Scientist: The target is Glr4293 protein from Gloeobacter: MQYLAVAYTRDIPAGRVYPVLVGGRELILVRDGQDNVYALDGLCPHRHLPLAGAEVWKGVLECPWHHFQYDVRTGENLYPRRVYPAQLAARLGDHVRPLRIYPVRTVDEQIQVGMPEAGGTPRFP
The starting binder, our first template, is: PLAFLFSPEFMEIILEGDPRFNLLYKARGRAVLLYVQNPKKKEDRIELIDSIIKILEEMIKDPEIPEEYRELAKEMKKEAEELRKKQ

Here is the predicted structure of the unmutated complex.
């Protein structure tokens, strides 16, 4: 695990995502009302489109393209995965997989994101 | 009505991702926050309802949206306005 400095807390606007490139990966940062910062994948699994421009409302991240919703703390797909009965939701398949979350620490208002070291976990498609 | 936003038919539309329906996708997201997350504070519920109404107003005046969906948006708007009164 290697922590990389990516931003300062003041750089992250409330209610919106802050896109960053960390170790060649597109990520987003989200700041809640208590200045907790979360780091998640920056591409929506539905169509692999950027989450830049996503809105955040009370811990719920909304993709700007098709408005899939994710829990910023866990990355879980809250919509549409959690809305339909299980048999119908199963048809959604990989489109509703959770966003990967990354460890975050703050040192003197500098936000650092924990990334797997080179030669660690393989990238998935 | 708003119930269409939760239907299996609309789920298929979402999966196809047709950009003509982008405003409906957005309205659906706000309806999910309202009905599924069910915020406890009245002002939060009003905020979501007002967002839904604004999106529907944009749909009603957008000529690129097929007429049947613009008419549906008018009905959904009336329903959302009644819901707002009950908060």
């Amino acid at each position: 695990m290697q922590y990389l400095a990516v931003a300062y807390t003041r750089d992250i606007p409330a209610g919106r995502v802050y896109p960053v490139l960390v170790g060649g990966r597109e990520l987003i940062l989200v700041r809640d009302g208590q200045d907790n910062v979360y780091a998640l994948d920056g591409l929506c699994p539905h169509r692999h489109l950027p989450l830049a421009g996503a809105e955040v409302w009370k811990g719920v991240l909304e993709c700007p393209w098709h408005h899939f919703q994710y829990d910023v703390r866990t990355g879980e797909n809250l919509y549409p995965r959690r809305v339909y009965p299980a048999q119908l939701a199963a048809r959604l398949g990989d489109h509703v997989r959770p966003l990967r979350i990354y460890p975050v620490r703050t040192v003197d208002e500098q936000i650092q994101v924990g990334m797997p070291e080179a030669g660690g976990t393989p990238r998935f498609p | 009505p708003l119930a269409f936003l939760f239907s299996p038919e609309f789920m298929e539309i979402i999966l196809e991702g047709d950009p003509r329906f982008n405003l409906l996708y957005k309205a659906r997201g706000r309806a999910v926050l309202l009905y599924v997350q069910n915020p406890k504070k009245k002002e939060d519920r009003i905020e979501l309802i007002d967002s839904i109404i604004k999106i529907l107003e944009e749909m009603i005046k957008d000529p690129e949206i097929p007429e049947e969906y613009r008419e549906l948006a008018k009905e959904m708007k009336k329903e959302a306005e009644e819901l707002r009164k009950k908060q």
Every verdict here reports how a structure prediction model sees the interface; nothing was measured at the bench. The first mutant is Lys26Glu + Asp44Tyr. In the template, the binder's Lys26, on helix 2, lies against the target's His67. Asp44, on helix 3, sits against Trp57 and Lys58 and forms a salt bridge with Lys58. What happens?

Colleague: The mutant is inferior by the score, so the template stays. The model doesn't settle on a placement for either new side chain. Both changes reverse or remove a charge, which may be the trouble, but the pair can't say which one matters.

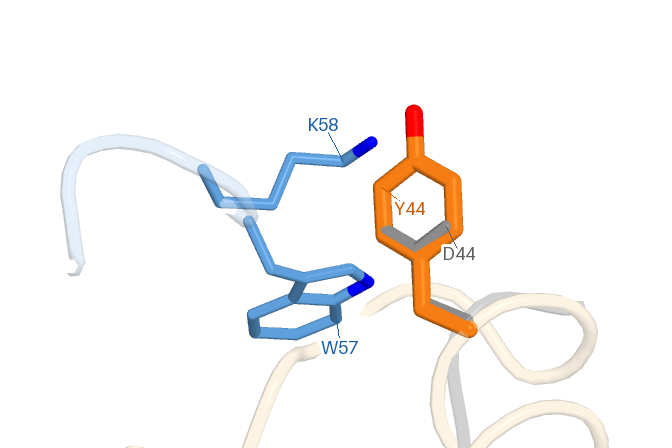
Asp44Tyr, with the old side chain in gray, the new one in orange and the target's Trp57 and Lys58 in blue. Throughout, dashed lines are the polar contacts of just the one model drawn; the text goes by what most predictions agree on, which may be fewer bonds.

Scientist: Next is Asn22Leu. Asn22 is on helix 2 and hydrogen-bonds to the target's His67. Does a greasy side chain do as well there?

Colleague: Predicted affinity is essentially unchanged, and the template stays. Leu22 makes only slight contact with Trp65, His66 and His67, and the backbone hydrogen bond from the binder's Ser7 to Tyr84 disappears. The polar contact at 22 is probably not critical.

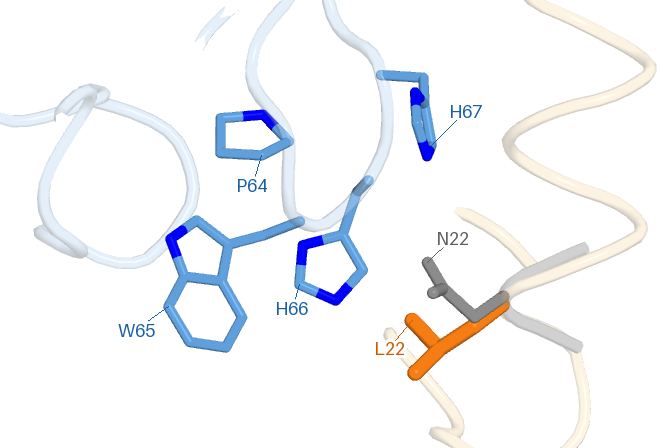
Asn22Leu beside the target's Pro64, Trp65, His66 and His67.

Scientist: Then Lys26Arg, which keeps the positive charge beside His67.

Colleague: By the score it is level with the template, which we keep. Arg26 still rests on His67 and adds a salt bridge with the target's Glu55. Elsewhere, Ile14 gains a backbone hydrogen bond to His46 but leaves Tyr79, and Asn22 loses its bond to His67. Like charge replacing like charge probably explains the small effect.

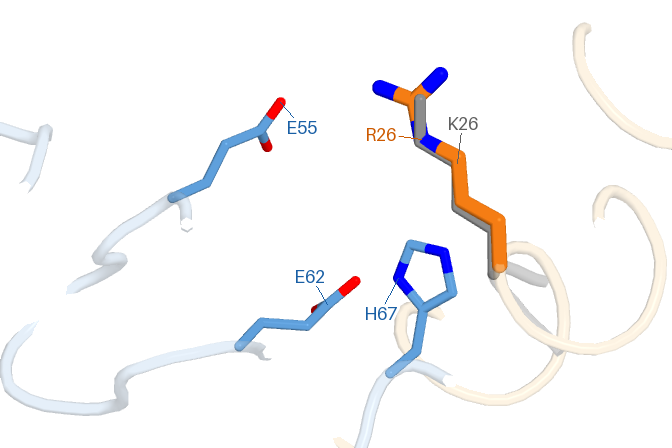
Lys26Arg near the target's Glu55, Glu62 and His67.

Scientist: What about Glu16Thr + Arg30Tyr? Glu16, at the end of helix 1, hydrogen-bonds to Arg47 through its backbone. Arg30, on helix 2, forms salt bridges with Glu55 and Glu62.

Colleague: The predicted effect is negative, and the template is retained. Neither new residue gets a reliable placement. Tyrosine cannot replace arginine's positive charge opposite two glutamates, a plausible cause, though the two changes aren't separated.

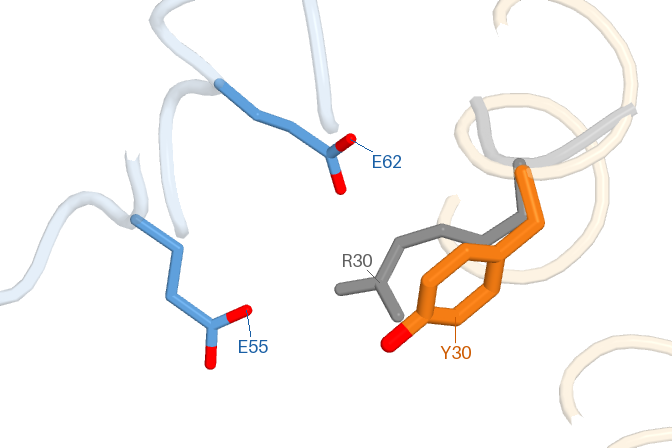
Arg30Tyr facing the target's Glu55 and Glu62.

Scientist: And Glu16Asp alone, with that same backbone bond to Arg47 at stake?

Colleague: No real difference in predicted affinity; the template doesn't change. Asp16 keeps the backbone hydrogen bond, although Asn22 loses its bond to His67. Since the contact at 16 comes from the backbone, a slightly shorter acid probably matters little.

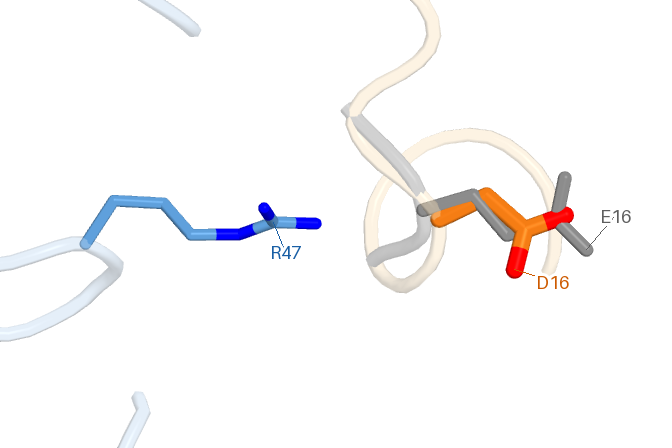
Glu16Asp beside the target's Arg47.

Scientist: Now Asp44Tyr by itself. The aspartate touches Trp57 and Lys58 and pairs with the lysine's charge. Could an aromatic ring make up for that?

Colleague: It doesn't: the mutant is inferior by the score and is set aside. Tyr44 still lies against both Trp57 and Lys58, but the salt bridge is gone. Ile14 also trades its contact with Tyr79 for a backbone hydrogen bond to His46. The lost charge pairing is the likely reason.

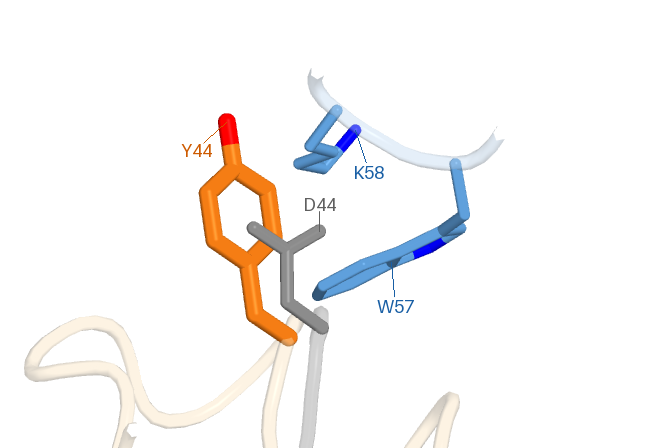
Asp44Tyr on its own, with the target's Trp57 and Lys58.

Scientist: Arg30Lys + Leu48Phe comes next. Arg30 bridges Glu55 and Glu62, while Leu48, on helix 3, rests on Trp57.

Colleague: The predicted effect is neutral, so the template carries on. Lys30 keeps the salt bridge with Glu55 but not the one with Glu62, and Phe48 stays on Trp57. Around them, Arg28 gains a hydrogen bond to Tyr79, while Ile14 leaves Tyr79, Asn22 loses its bond to His67 and Asp44 no longer rests on Lys58. Both changes preserve the basic character of the side chain, which may be why the pair is tolerated.

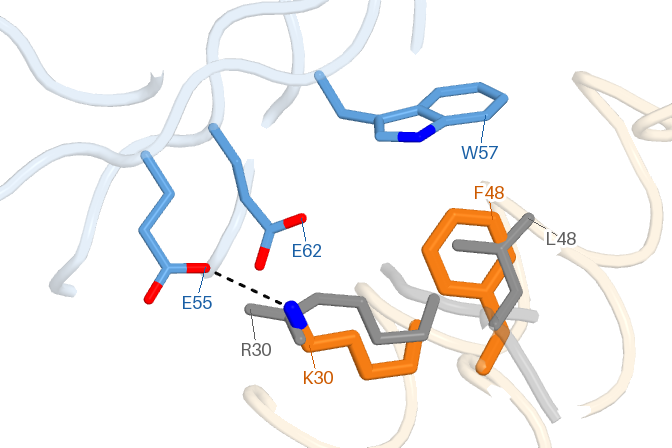
Arg30Lys + Leu48Phe around the target's Glu55, Trp57 and Glu62.

Scientist: Then Val32Phe. Val32 is on helix 2, against Gln69, Tyr79 and Val83.

Colleague: This mutant is superior by the score, and it becomes the template. Phe32 reaches Leu78, Tyr79, Arg82 and Val83, giving up Gln69. A larger aromatic side chain probably covers more of this mostly nonpolar patch.

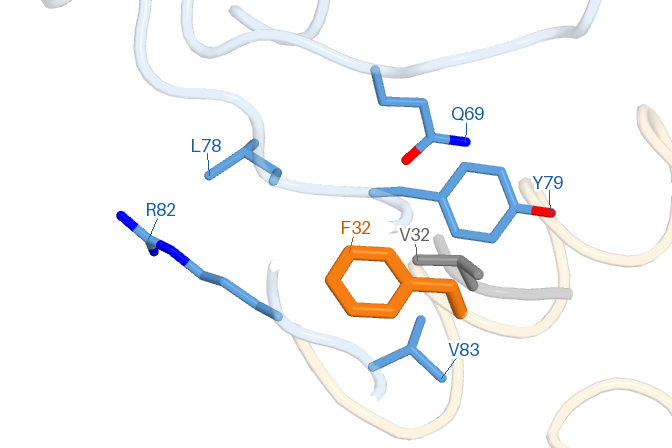
Val32Phe among the target's Gln69, Leu78, Tyr79, Arg82 and Val83.

Scientist: With Phe32 in place, take Lys26Glu without a partner. The lysine still sits against His67.

Colleague: Predicted affinity is much lower, and the Phe32 template stands. Glu26 still touches His67 but now lies close to the target's Glu62. Repulsion between two negative charges is the likely cost.

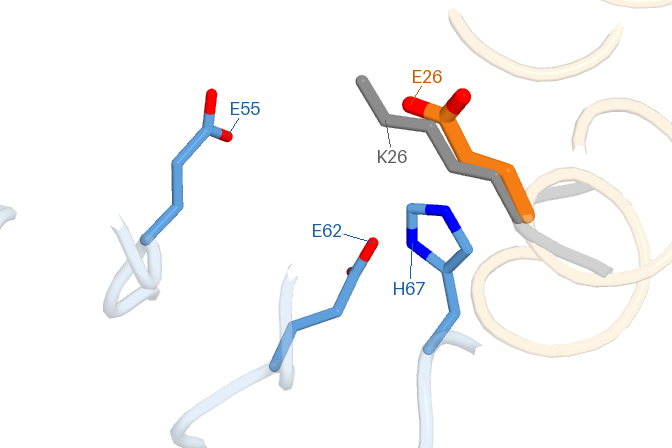
Lys26Glu near the target's Glu55, Glu62 and His67.

Scientist: Gly17Asn + Gly29Asn puts side chains where there were none. Gly17, in the loop after helix 1, hydrogen-bonds to His66 through its backbone; Gly29, on helix 2, does the same to Gln69.

Colleague: The predicted effect is strongly negative, and the template is kept. Asn17 rests on His66 and Asn29 on Glu62 and Gln69, with a hydrogen bond to Glu62, but both glycine backbone bonds are gone. So is Glu16's to Arg47, and Phe32 swaps Arg82 for Gln69. Added bulk may disturb a close fit, though the pair doesn't show at which glycine.

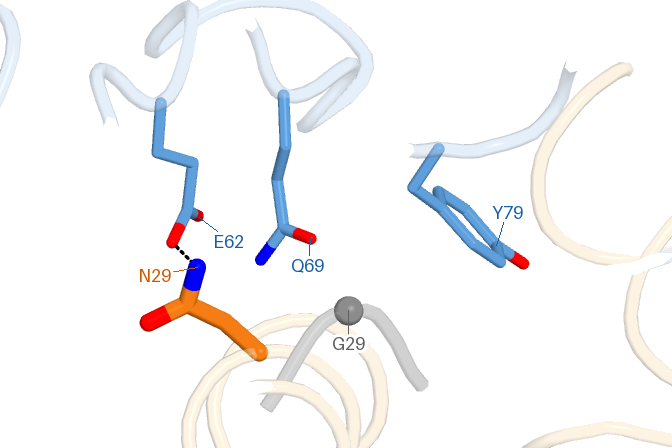
Gly29Asn beside the target's Glu62, Gln69 and Tyr79.

Scientist: How does Glu12Asp fare? Glu12, on helix 1, forms a salt bridge with the target's Arg91.

Colleague: It scores on a par with the template, which stays as it is. Asp12 makes the same salt bridge, so keeping the negative charge probably suffices.

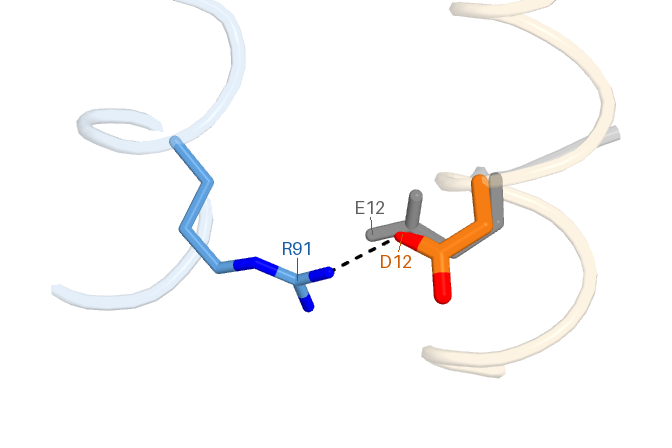
Glu12Asp facing the target's Arg91.

Scientist: Met11Gln puts a polar side chain on helix 1, where Met11 lies against Tyr84, Leu88 and Leu92.

Colleague: Predicted affinity barely moves, and the template remains. Gln11 touches only Tyr84; nearby, Ile14 leaves Phe68 and Leu15 leaves His95. Those losses would suggest a penalty, so the contacts don't explain the neutral result.

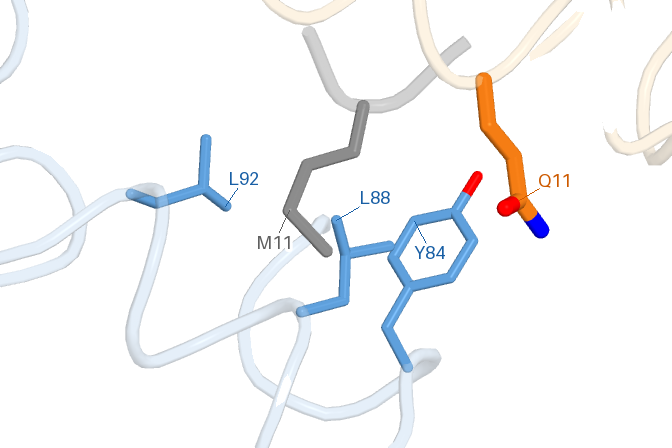
Met11Gln with the target's Tyr84, Leu88 and Leu92.

Scientist: On helix 3, Glu47 rests on Trp57 and hydrogen-bonds to it. What does Glu47His do?

Colleague: Nothing notable by the score; the template is unchanged. His47 stays against Trp57 without the hydrogen bond. An aromatic ring can stack on or pack against tryptophan, which may compensate.

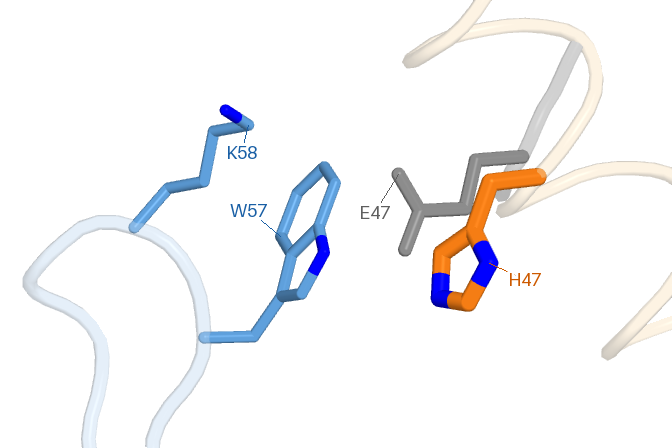
Glu47His near the target's Trp57 and Lys58.

Scientist: Arg30Ala + Glu47Ile removes the arginine that bridges Glu55 and Glu62, along with the glutamate on Trp57.

Colleague: This one is far inferior by the score, and the template holds. Neither Ala30 nor Ile47 keeps a stable contact with the target. Phe32 also leaves Arg82, and Leu33 leaves Gln69. Losing the positive charge opposite two glutamates is a likely contributor, but the share due to each change is unknown.

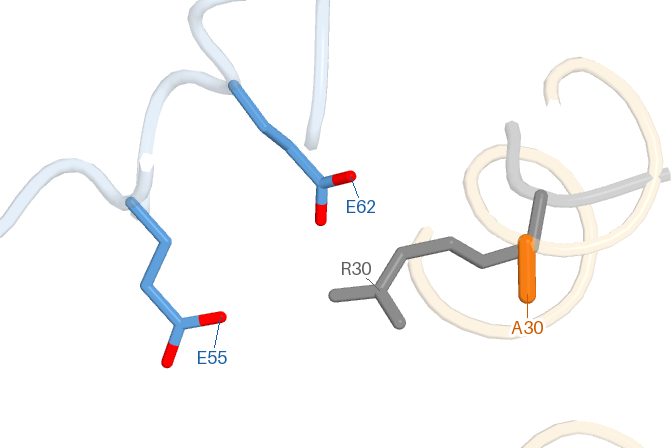
Arg30Ala opposite the target's Glu55 and Glu62.

Scientist: And Asp44Leu + Glu47Asp? Asp44 pairs with Lys58 and touches Trp57; Glu47 contacts Trp57 too.

Colleague: Predicted affinity drops sharply, so the template stays. The model places neither new side chain with confidence. Leucine cannot pair with Lys58's charge, which probably hurts, although the part played by Asp47 remains open.

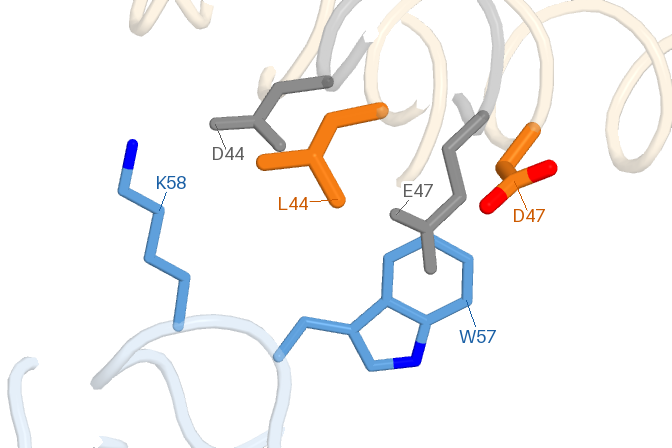
Asp44Leu + Glu47Asp beside the target's Trp57 and Lys58.

Scientist: Back to position 26 with Lys26His, again starting from a lysine against His67.

Colleague: The predicted effect is negative, and the template keeps its lysine. His26 still rests on His67, while Phe32 loses Arg82. Histidine is mostly uncharged at neutral pH, so a weaker positive charge near the target's glutamates may be the reason.

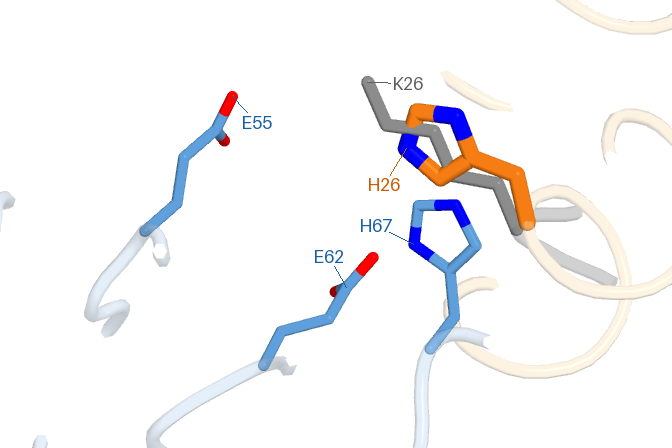
Lys26His with the target's Glu55, Glu62 and His67.

Scientist: Now Phe10Leu + Arg28Leu. Phe10, on helix 1, only grazes Tyr84. Arg28, on helix 2, lies on Tyr79 and hydrogen-bonds to both Tyr79 and Tyr84.

Colleague: The mutant is superior by the score, and both changes enter the template. Yet Leu10 still only grazes Tyr84, Leu28 has slight contact with Tyr79, and Phe32 leaves Arg82. The listed contacts don't explain the gain, nor can it be assigned to either leucine.

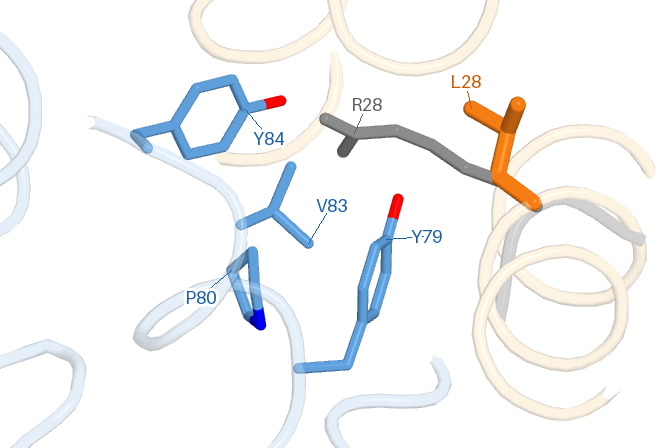
Arg28Leu near the target's Tyr79, Pro80, Val83 and Tyr84.

Scientist: So where does the template end up?

Colleague: It carries Phe10Leu, Arg28Leu and Val32Phe, and its predicted standing is far above the starting binder's. The final sequence is: PLAFLFSPELMEIILEGDPRFNLLYKALGRAFLLYVQNPKKKEDRIELIDSIIKILEEMIKDPEIPEEYRELAKEMKKEAEELRKKQ

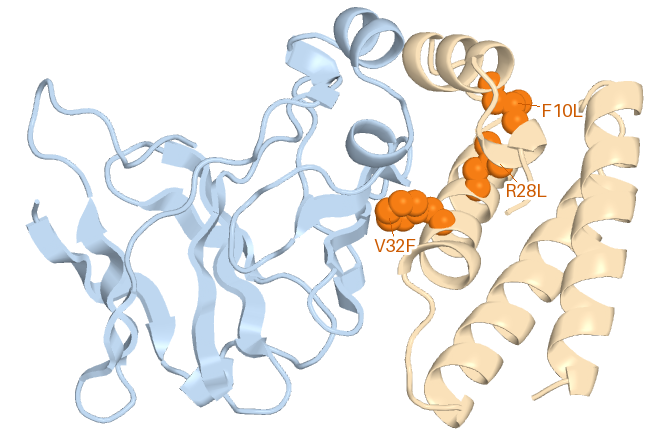
The whole final complex, with the target in pale blue, the binder in pale orange and the side chains that differ from the start as orange spheres.

Scientist: What does this target want from a binder?

Colleague: The predictions favor matching its charges first. Position 26 wants a full positive charge: arginine matches lysine, histidine is worse and glutamate far worse. Position 30 also seems to want one, opposite Glu55 and Glu62; lysine is tolerated there, while tyrosine and alanine appear only in losing pairs. Position 44 favors aspartate, facing Lys58: tyrosine alone is worse, and leucine fails in a pair. At 12, either acid serves against Arg91.

Next comes shape. Position 32 favors a large aromatic over valine, against Leu78, Tyr79 and Val83. Leu33, Pro39 and Leu48 gather around Trp57, and of these only 48 was varied, with phenylalanine tolerated in a pair. Phe6, Pro8 and Leu15 also supply nonpolar contacts, but they were never tested. Glycines at 17 and 29 look worth keeping, though they were changed only together.

Some positions are forgiving: 11 accepts glutamine, 16 aspartate, 22 leucine and 47 histidine. Leucines at 10 and 28 help as a pair, for reasons the contacts leave open. Above all, avoid placing negative charge near Glu62, or giving up the charged partners of Glu55, Glu62 and Lys58.